Substitutions in a minibinder against a DsbA family oxidoreductase

The target is a DsbA family oxidoreductase from unclassified Chloroflexota.

Target sequence: MHIDIYHDTVCPWCRLGWEHLKLALARWQGEPVTVRHRPFFLNPDVPPEGYDFLPYMRQKFAGRMTPEMAFAGPTEAGKRIGVTYRFDLITKMPNTLLSHRLIELSPEAQRERVIEGIYAAYFEHGQDIGQIDVLANIAAEAGLDREAIAAALAGKDAEAEVLAQVRQAQQLGVQGVPLFVLDNLYAISGAHPPETLLNALRQVVENRSPATSGT

Starting minibinder sequence: MKIEYRKVELNGYEFLSAEVYDDDGDLLSIFMPRVDMVDSFGSFLPGFDMPKEVLDEIYERHKKMR

A model of the two together, with the target as the first chain:
Amino acid sequence: MHIDIYHDTVCPWCRLGWEHLKLALARWQGEPVTVRHRPFFLNPDVPPEGYDFLPYMRQKFAGRMTPEMAFAGPTEAGKRIGVTYRFDLITKMPNTLLSHRLIELSPEAQRERVIEGIYAAYFEHGQDIGQIDVLANIAAEAGLDREAIAAALAGKDAEAEVLAQVRQAQQLGVQGVPLFVLDNLYAISGAHPPETLLNALRQVVENRSPATSGT
Amino acid sequence: MKIEYRKVELNGYEFLSAEVYDDDGDLLSIFMPRVDMVDSFGSFLPGFDMPKEVLDEIYERHKKMR
Repeated sequence: MHIDIYHDTVCPWCRLGWEHLKLALARWQGEPVTVRHRPFFLNPDVPPEGYDFLPYMRQKFAGRMTPEMAFAGPTEAGKRIGVTYRFDLITKMPNTLLSHRLIELSPEAQRERVIEGIYAAYFEHGQDIGQIDVLANIAAEAGLDREAIAAALAGKDAEAEVLAQVRQAQQLGVQGVPLFVLDNLYAISGAHPPETLLNALRQVVENRSPATSGT
Repeated sequence: MKIEYRKVELNGYEFLSAEVYDDDGDLLSIFMPRVDMVDSFGSFLPGFDMPKEVLDEIYERHKKMR
């Protein structure tokens, strides 16, 4: 079974959605599951240097809610599963192209640890994940060559690949993240509880196998 | 609550999207079965934390769209 997760590295619900999927997979007793994170841009207008975090978030949510109201949900949901949010430490809204490029450059064996490191650097430590030095340190902590990653990010490595995937997601009408595409049979959005995700995996297996017998 | 329906092509397959928005226009959820999976996904829909009438509407509309 294969799962694509469409995510952005500045999306707090994407981090929780991934943690919830991991909890579901820890209880999964079916066939092997492969997971691939796919890039999506929540804030495509953010320039390479980024914006100041709170002013940007206030403008983005103007007329709907305060940034503090938007942060409360992920913070409380995170506490239930031991995931920490420190939105008070965040000073930048980064452009996420570089962080998605790091993910694309990462070998499969380290990729999930890189993704988790990016989320933790941003949401727990308020680090600017739009900066090459920050991303290269994250890569090194995941077991990658810091200097090779810094050089690759300073160039154009994986840029075309990331932008093509983002463009495809936009053309396909991905409207919100996290989006879980389960074995190309159905997709659901949201950081659903682990039990809900686990039941969705069971439905994939139950409905995929027996009826077609030759196709 | 408002639901927007679309046909979506992903990885060479056709999907039927239901995008559920709250009264403030914020996206709550996306439910998107592949076109040949509408009935099996419909039997699973009651497992989601949404009002029954919303889930029933999604299933009935997806059946008409395929």

All structures and changes in binding described here are computed predictions, not measurements.

With F41Y, predicted binding goes down relative to the template, the best design so far and here the starting one. Phe41, on the binder's first helix, rests against target Tyr186 and Ile188, whereas tyrosine holds no lasting contact. Its extra hydroxyl probably suits this hydrophobic spot poorly, and Phe41 stays.

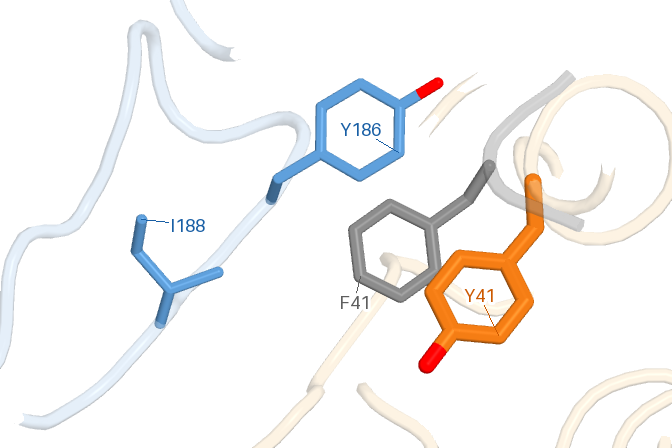
F41Y beside target Tyr186 and Ile188, with the old side chain gray, the new one orange and target residues blue. These views use one predicted model apiece and draw its polar contacts as dashes; a bond that most other predictions lack is treated as absent in the text.

Consider S43Q. Predicted affinity is raised, and this variant becomes the template. Binder Ser43 only grazes target Gln203, and glutamine finds no stable partner, so local contacts do not explain the gain. The binder shifts, however, and its first strand trades target Leu172 and Gly173 for Gln171.

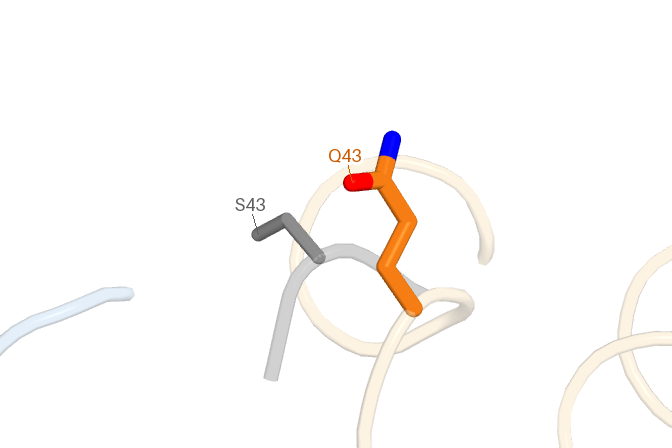
S43Q, with the old binder laid onto the new pose and no target residue near enough to draw.

The F15M variant is assessed next, and its modelled binding is far weaker than the template's. Phe15, on the binder's second strand, lies against target Val181 and Asn184. Methionine meets target Tyr186 instead, and the first strand's contacts rearrange. A flexible chain may brace this region less well than a rigid ring, and Phe15 is kept.

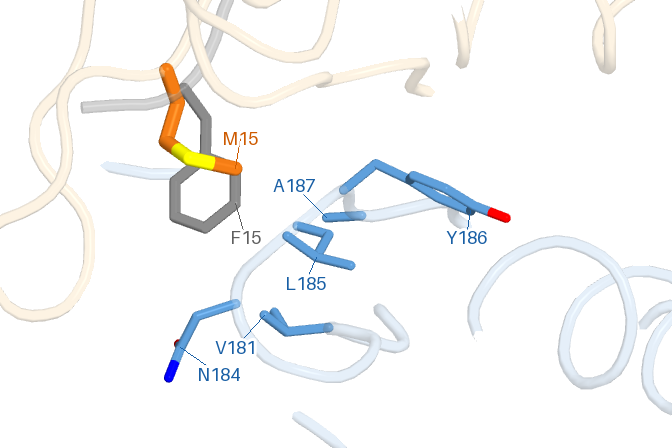
F15M among target Val181, Asn184 and Tyr186.

A quick look at P33S: it seems to help predicted binding, and it enters the template. Both proline and serine, on the binder's third strand, touch target Tyr186. Elsewhere, the first strand leaves target Gln171, while binder Val8, Leu10 and Met37 gain target Leu172, Val181 and Tyr186, respectively. Proline restricts the backbone, so removing it may let the strand and its neighbors settle better.

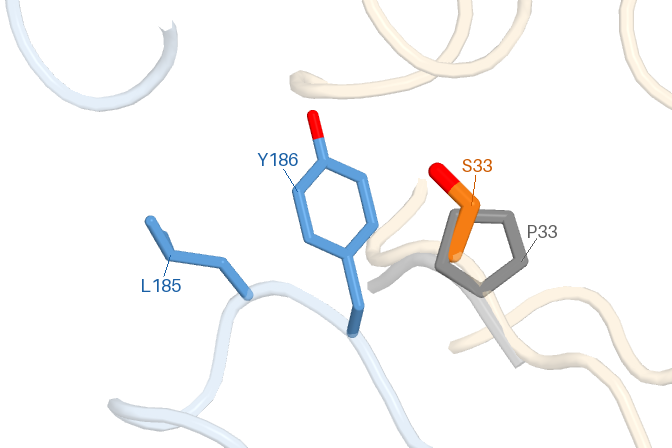
P33S beside target Leu185 and Tyr186.

The expectation for Q43S is that it leaves binding about unchanged. Binder Gln43 only brushes target Gln203 and Asn207. Serine hydrogen-bonds to both, but binder Phe44 loses its contact with target Gln203, which may offset them. Glutamine's earlier advantage is thus not evident with Ser33 present, though the template retains it.

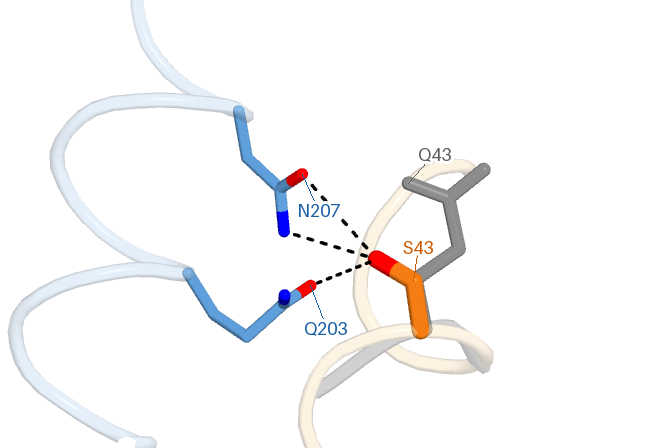
Q43S near target Gln203 and Asn207.

Relative to the template, F44P is predicted to strongly disfavor complex formation. Phe44 reaches from the binder's first helix to target Leu182, Tyr186, Ile188, Ala200 and Gln203. With proline, the binder cannot be placed reliably. Losing the ring probably empties this largely hydrophobic site, and proline may also distort the helix. Phe44 stays.

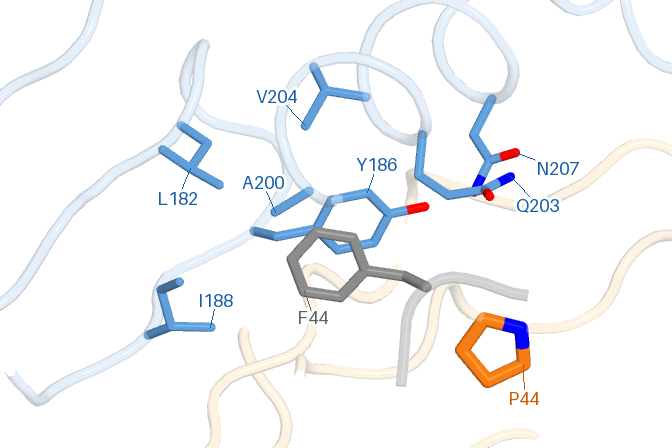
F44P laid onto the earlier design's pose, among target Leu182, Tyr186, Ile188, Ala200 and Gln203.

What happens with D26E is that computed binding stays put. Asp26, in a binder loop, forms a salt bridge with target Arg64, and glutamate keeps it while adding some packing. Either acid apparently reaches the flexible arginine, and the template is unchanged.

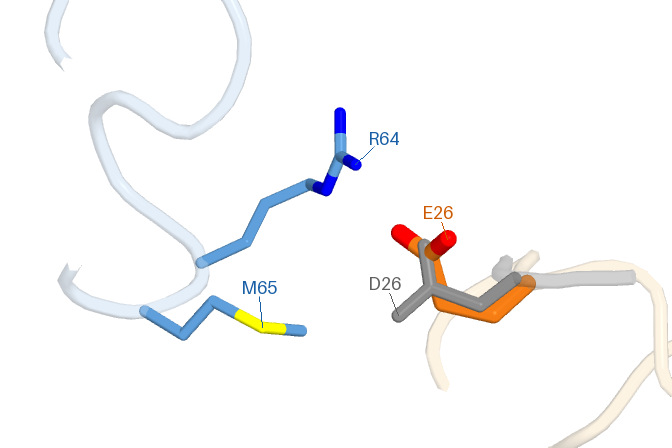
D26E near target Arg64 and Met65.

Take R34K. Predicted affinity is sharply lowered. Arg34, on the binder's third strand, hydrogen-bonds to the backbone of target Asn184, lies along target Leu185 and pairs with that residue's backbone. Lysine keeps only the backbone pairing, and the binder shifts, losing packing at target Leu172 and Gln175. Positive charge alone seems insufficient without arginine's reach and branched hydrogen-bonding group, and Arg34 remains.

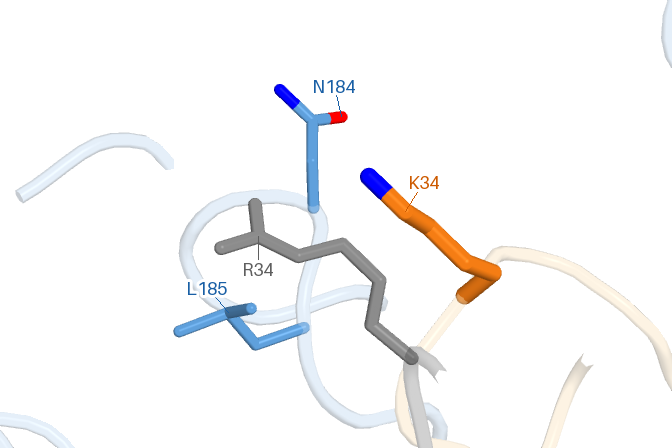
R34K beside target Asn184 and Leu185.

For the E9T variant, modelled binding is on par with the template's. Glu9, on the binder's first strand, leans on target Leu172, which the shorter threonine hardly reaches. That contact appears to contribute little, and the substitution is not adopted.

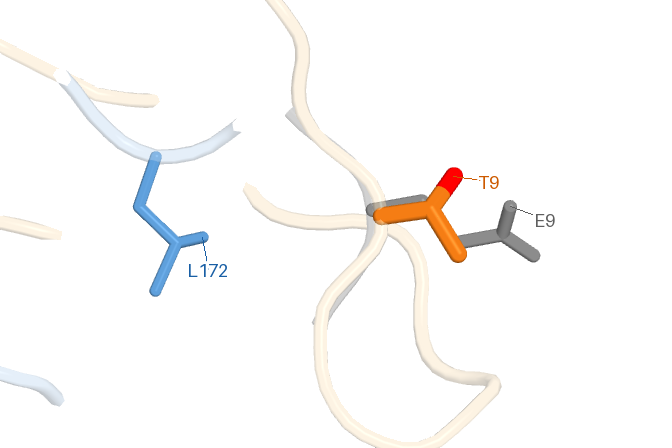
E9T beside target Leu172.

Briefly, G47N seems neutral for predicted binding. Gly47, in the binder's first helix, skims target Thr196. Asparagine contacts target Asn199, and binder Phe48 gains target Ala200. Added contacts need not bring an advantage, and the template keeps glycine.

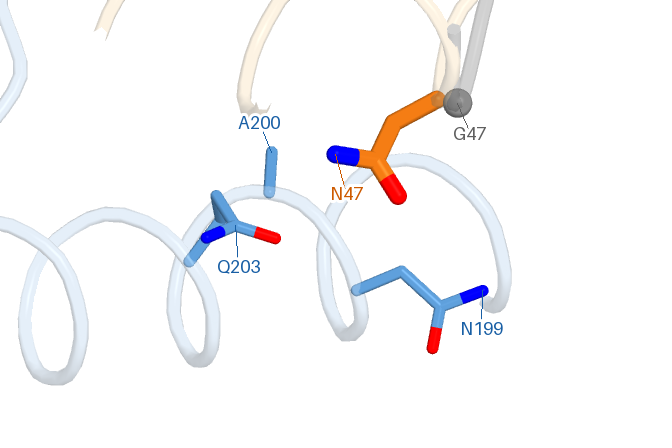
G47N near target Asn199, Ala200 and Gln203.

F44G is expected to weaken binding greatly. In place of the ring's broad packing around target Tyr186 and Ile188, glycine scarcely meets target Gln203. Binder Ser40 also loses its hydrogen bond to target Tyr186, and binder Phe48 leaves target His192. Since glycine and proline both fare so badly, the missing ring is the likely common cause, and Phe44 is retained.

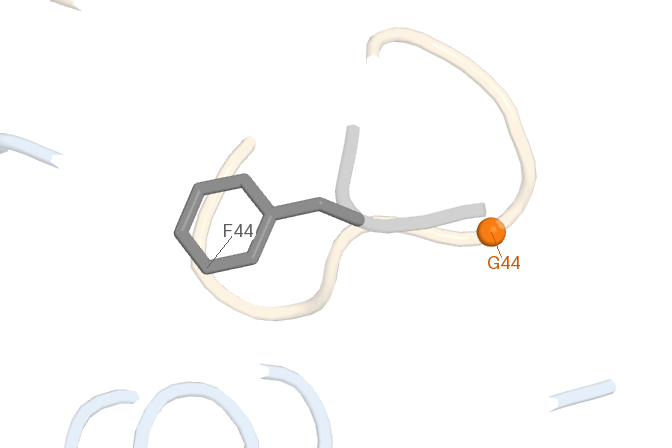
F44G, with the old binder laid onto the new pose and no target residue within drawing range.

Compared with the template, S40L is computed to strongly disfavor the complex. Ser40, on the binder's first helix, hydrogen-bonds to target Tyr186 and, through its backbone, to target Asn207. Leucine still touches Asn207 but makes neither bond, and binder Met37 loses both of those residues. The site seems to suit a small polar group better than hydrophobic bulk, so Ser40 stays.

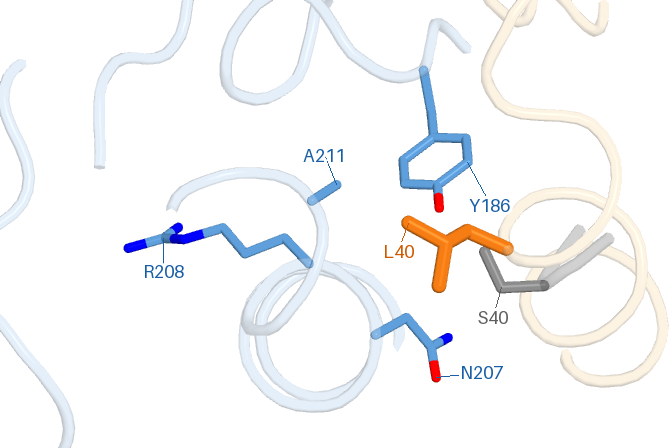
S40L among target Tyr186, Asn207 and Arg208.

With F41S, predicted binding falls steeply. Binder Phe41 sits against target Tyr186, while serine makes no consistent contact. Binder Arg34 and Ser40 lose hydrogen bonds to target Asn184 and Tyr186, and binder Phe44 loses target Ile188. Together with F41Y, this suggests a need for a side chain both large and nonpolar, and the template keeps phenylalanine.

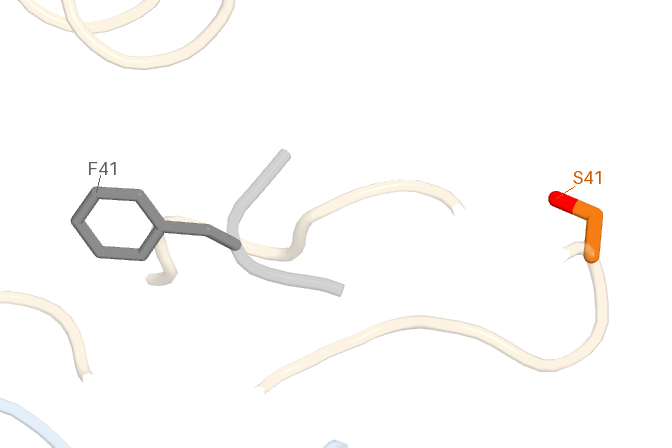
F41S, with the old binder laid onto the new pose and no target residue close enough to show.

Now consider D24W. Modelled affinity is neither appreciably raised nor lowered. Asp24, in a binder loop, is only marginally in contact with target Arg64, and tryptophan finds no steady partner. The position probably lies outside the working interface, and the variant is set aside.

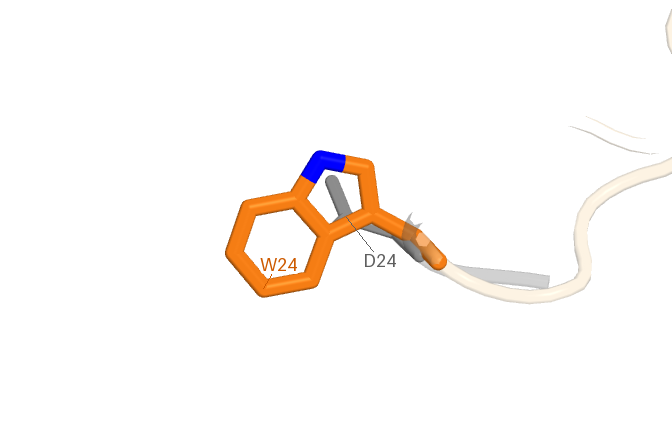
D24W, with no target residue near enough to draw.

When the E9M variant is assessed, its predicted binding roughly matches the template's. Methionine only grazes target Leu172, which binder Glu9 rests against. A long nonpolar chain apparently gains nothing here, and Glu9 stays.

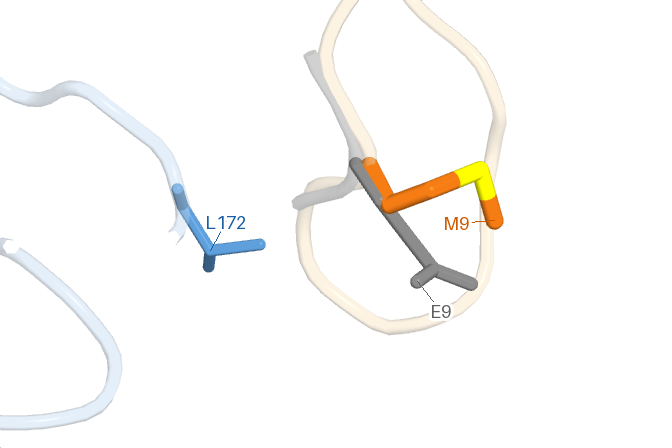
E9M beside target Leu172.

A quick pass on E9I: it looks neutral for computed binding and is not adopted. Isoleucine generally suits strands, but it too loosens the contact binder Glu9 makes with target Leu172. With threonine and methionine behaving alike, the position appears tolerant.

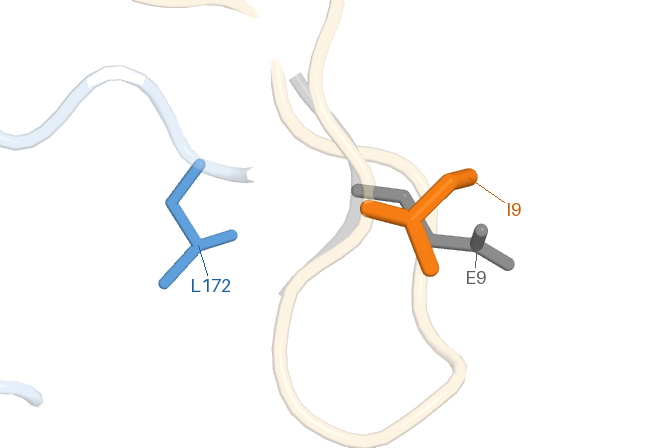
E9I beside target Leu172.

The best design overall carries S43Q and P33S. It is predicted to bind far better than the starting design, with a confidently modelled interface.

Final sequence: MKIEYRKVELNGYEFLSAEVYDDDGDLLSIFMSRVDMVDSFGQFLPGFDMPKEVLDEIYERHKKMR

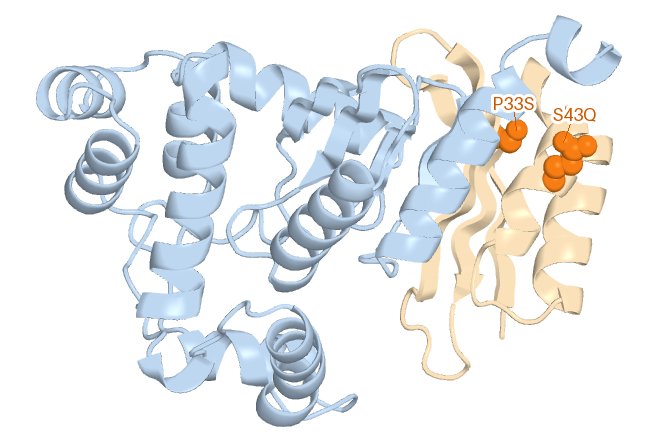
The final complex, with the target pale blue, the binder pale orange and the side chains changed by P33S and S43Q as orange spheres.

The predictions favor a binder that pairs a strand with the target's Leu185 to Ser189 stretch, here through the backbones of binder Ile30, Met32 and Arg34. Within that binder strand they prefer serine to proline at 33, and arginine to lysine at 34, where it reaches the backbone of target Asn184. On the adjoining strand, position 15 does much better with phenylalanine than with methionine.

They also favor a helix that covers target Tyr186 and Ile188, with phenylalanines at binder positions 41 and 44 and a small hydrogen-bonding serine at 40. Glutamine at 43 helps in the starting background but is about equal to serine once Ser33 is present. Binder positions 9, 24, 26 and 47 tolerate the substitutions tried, although only acids are compared at 26. The changes to avoid, by these predictions, are removing the rings at 15, 41 or 44, adding a hydroxyl at 41, placing hydrophobic bulk at 40, and treating lysine as a stand-in for Arg34.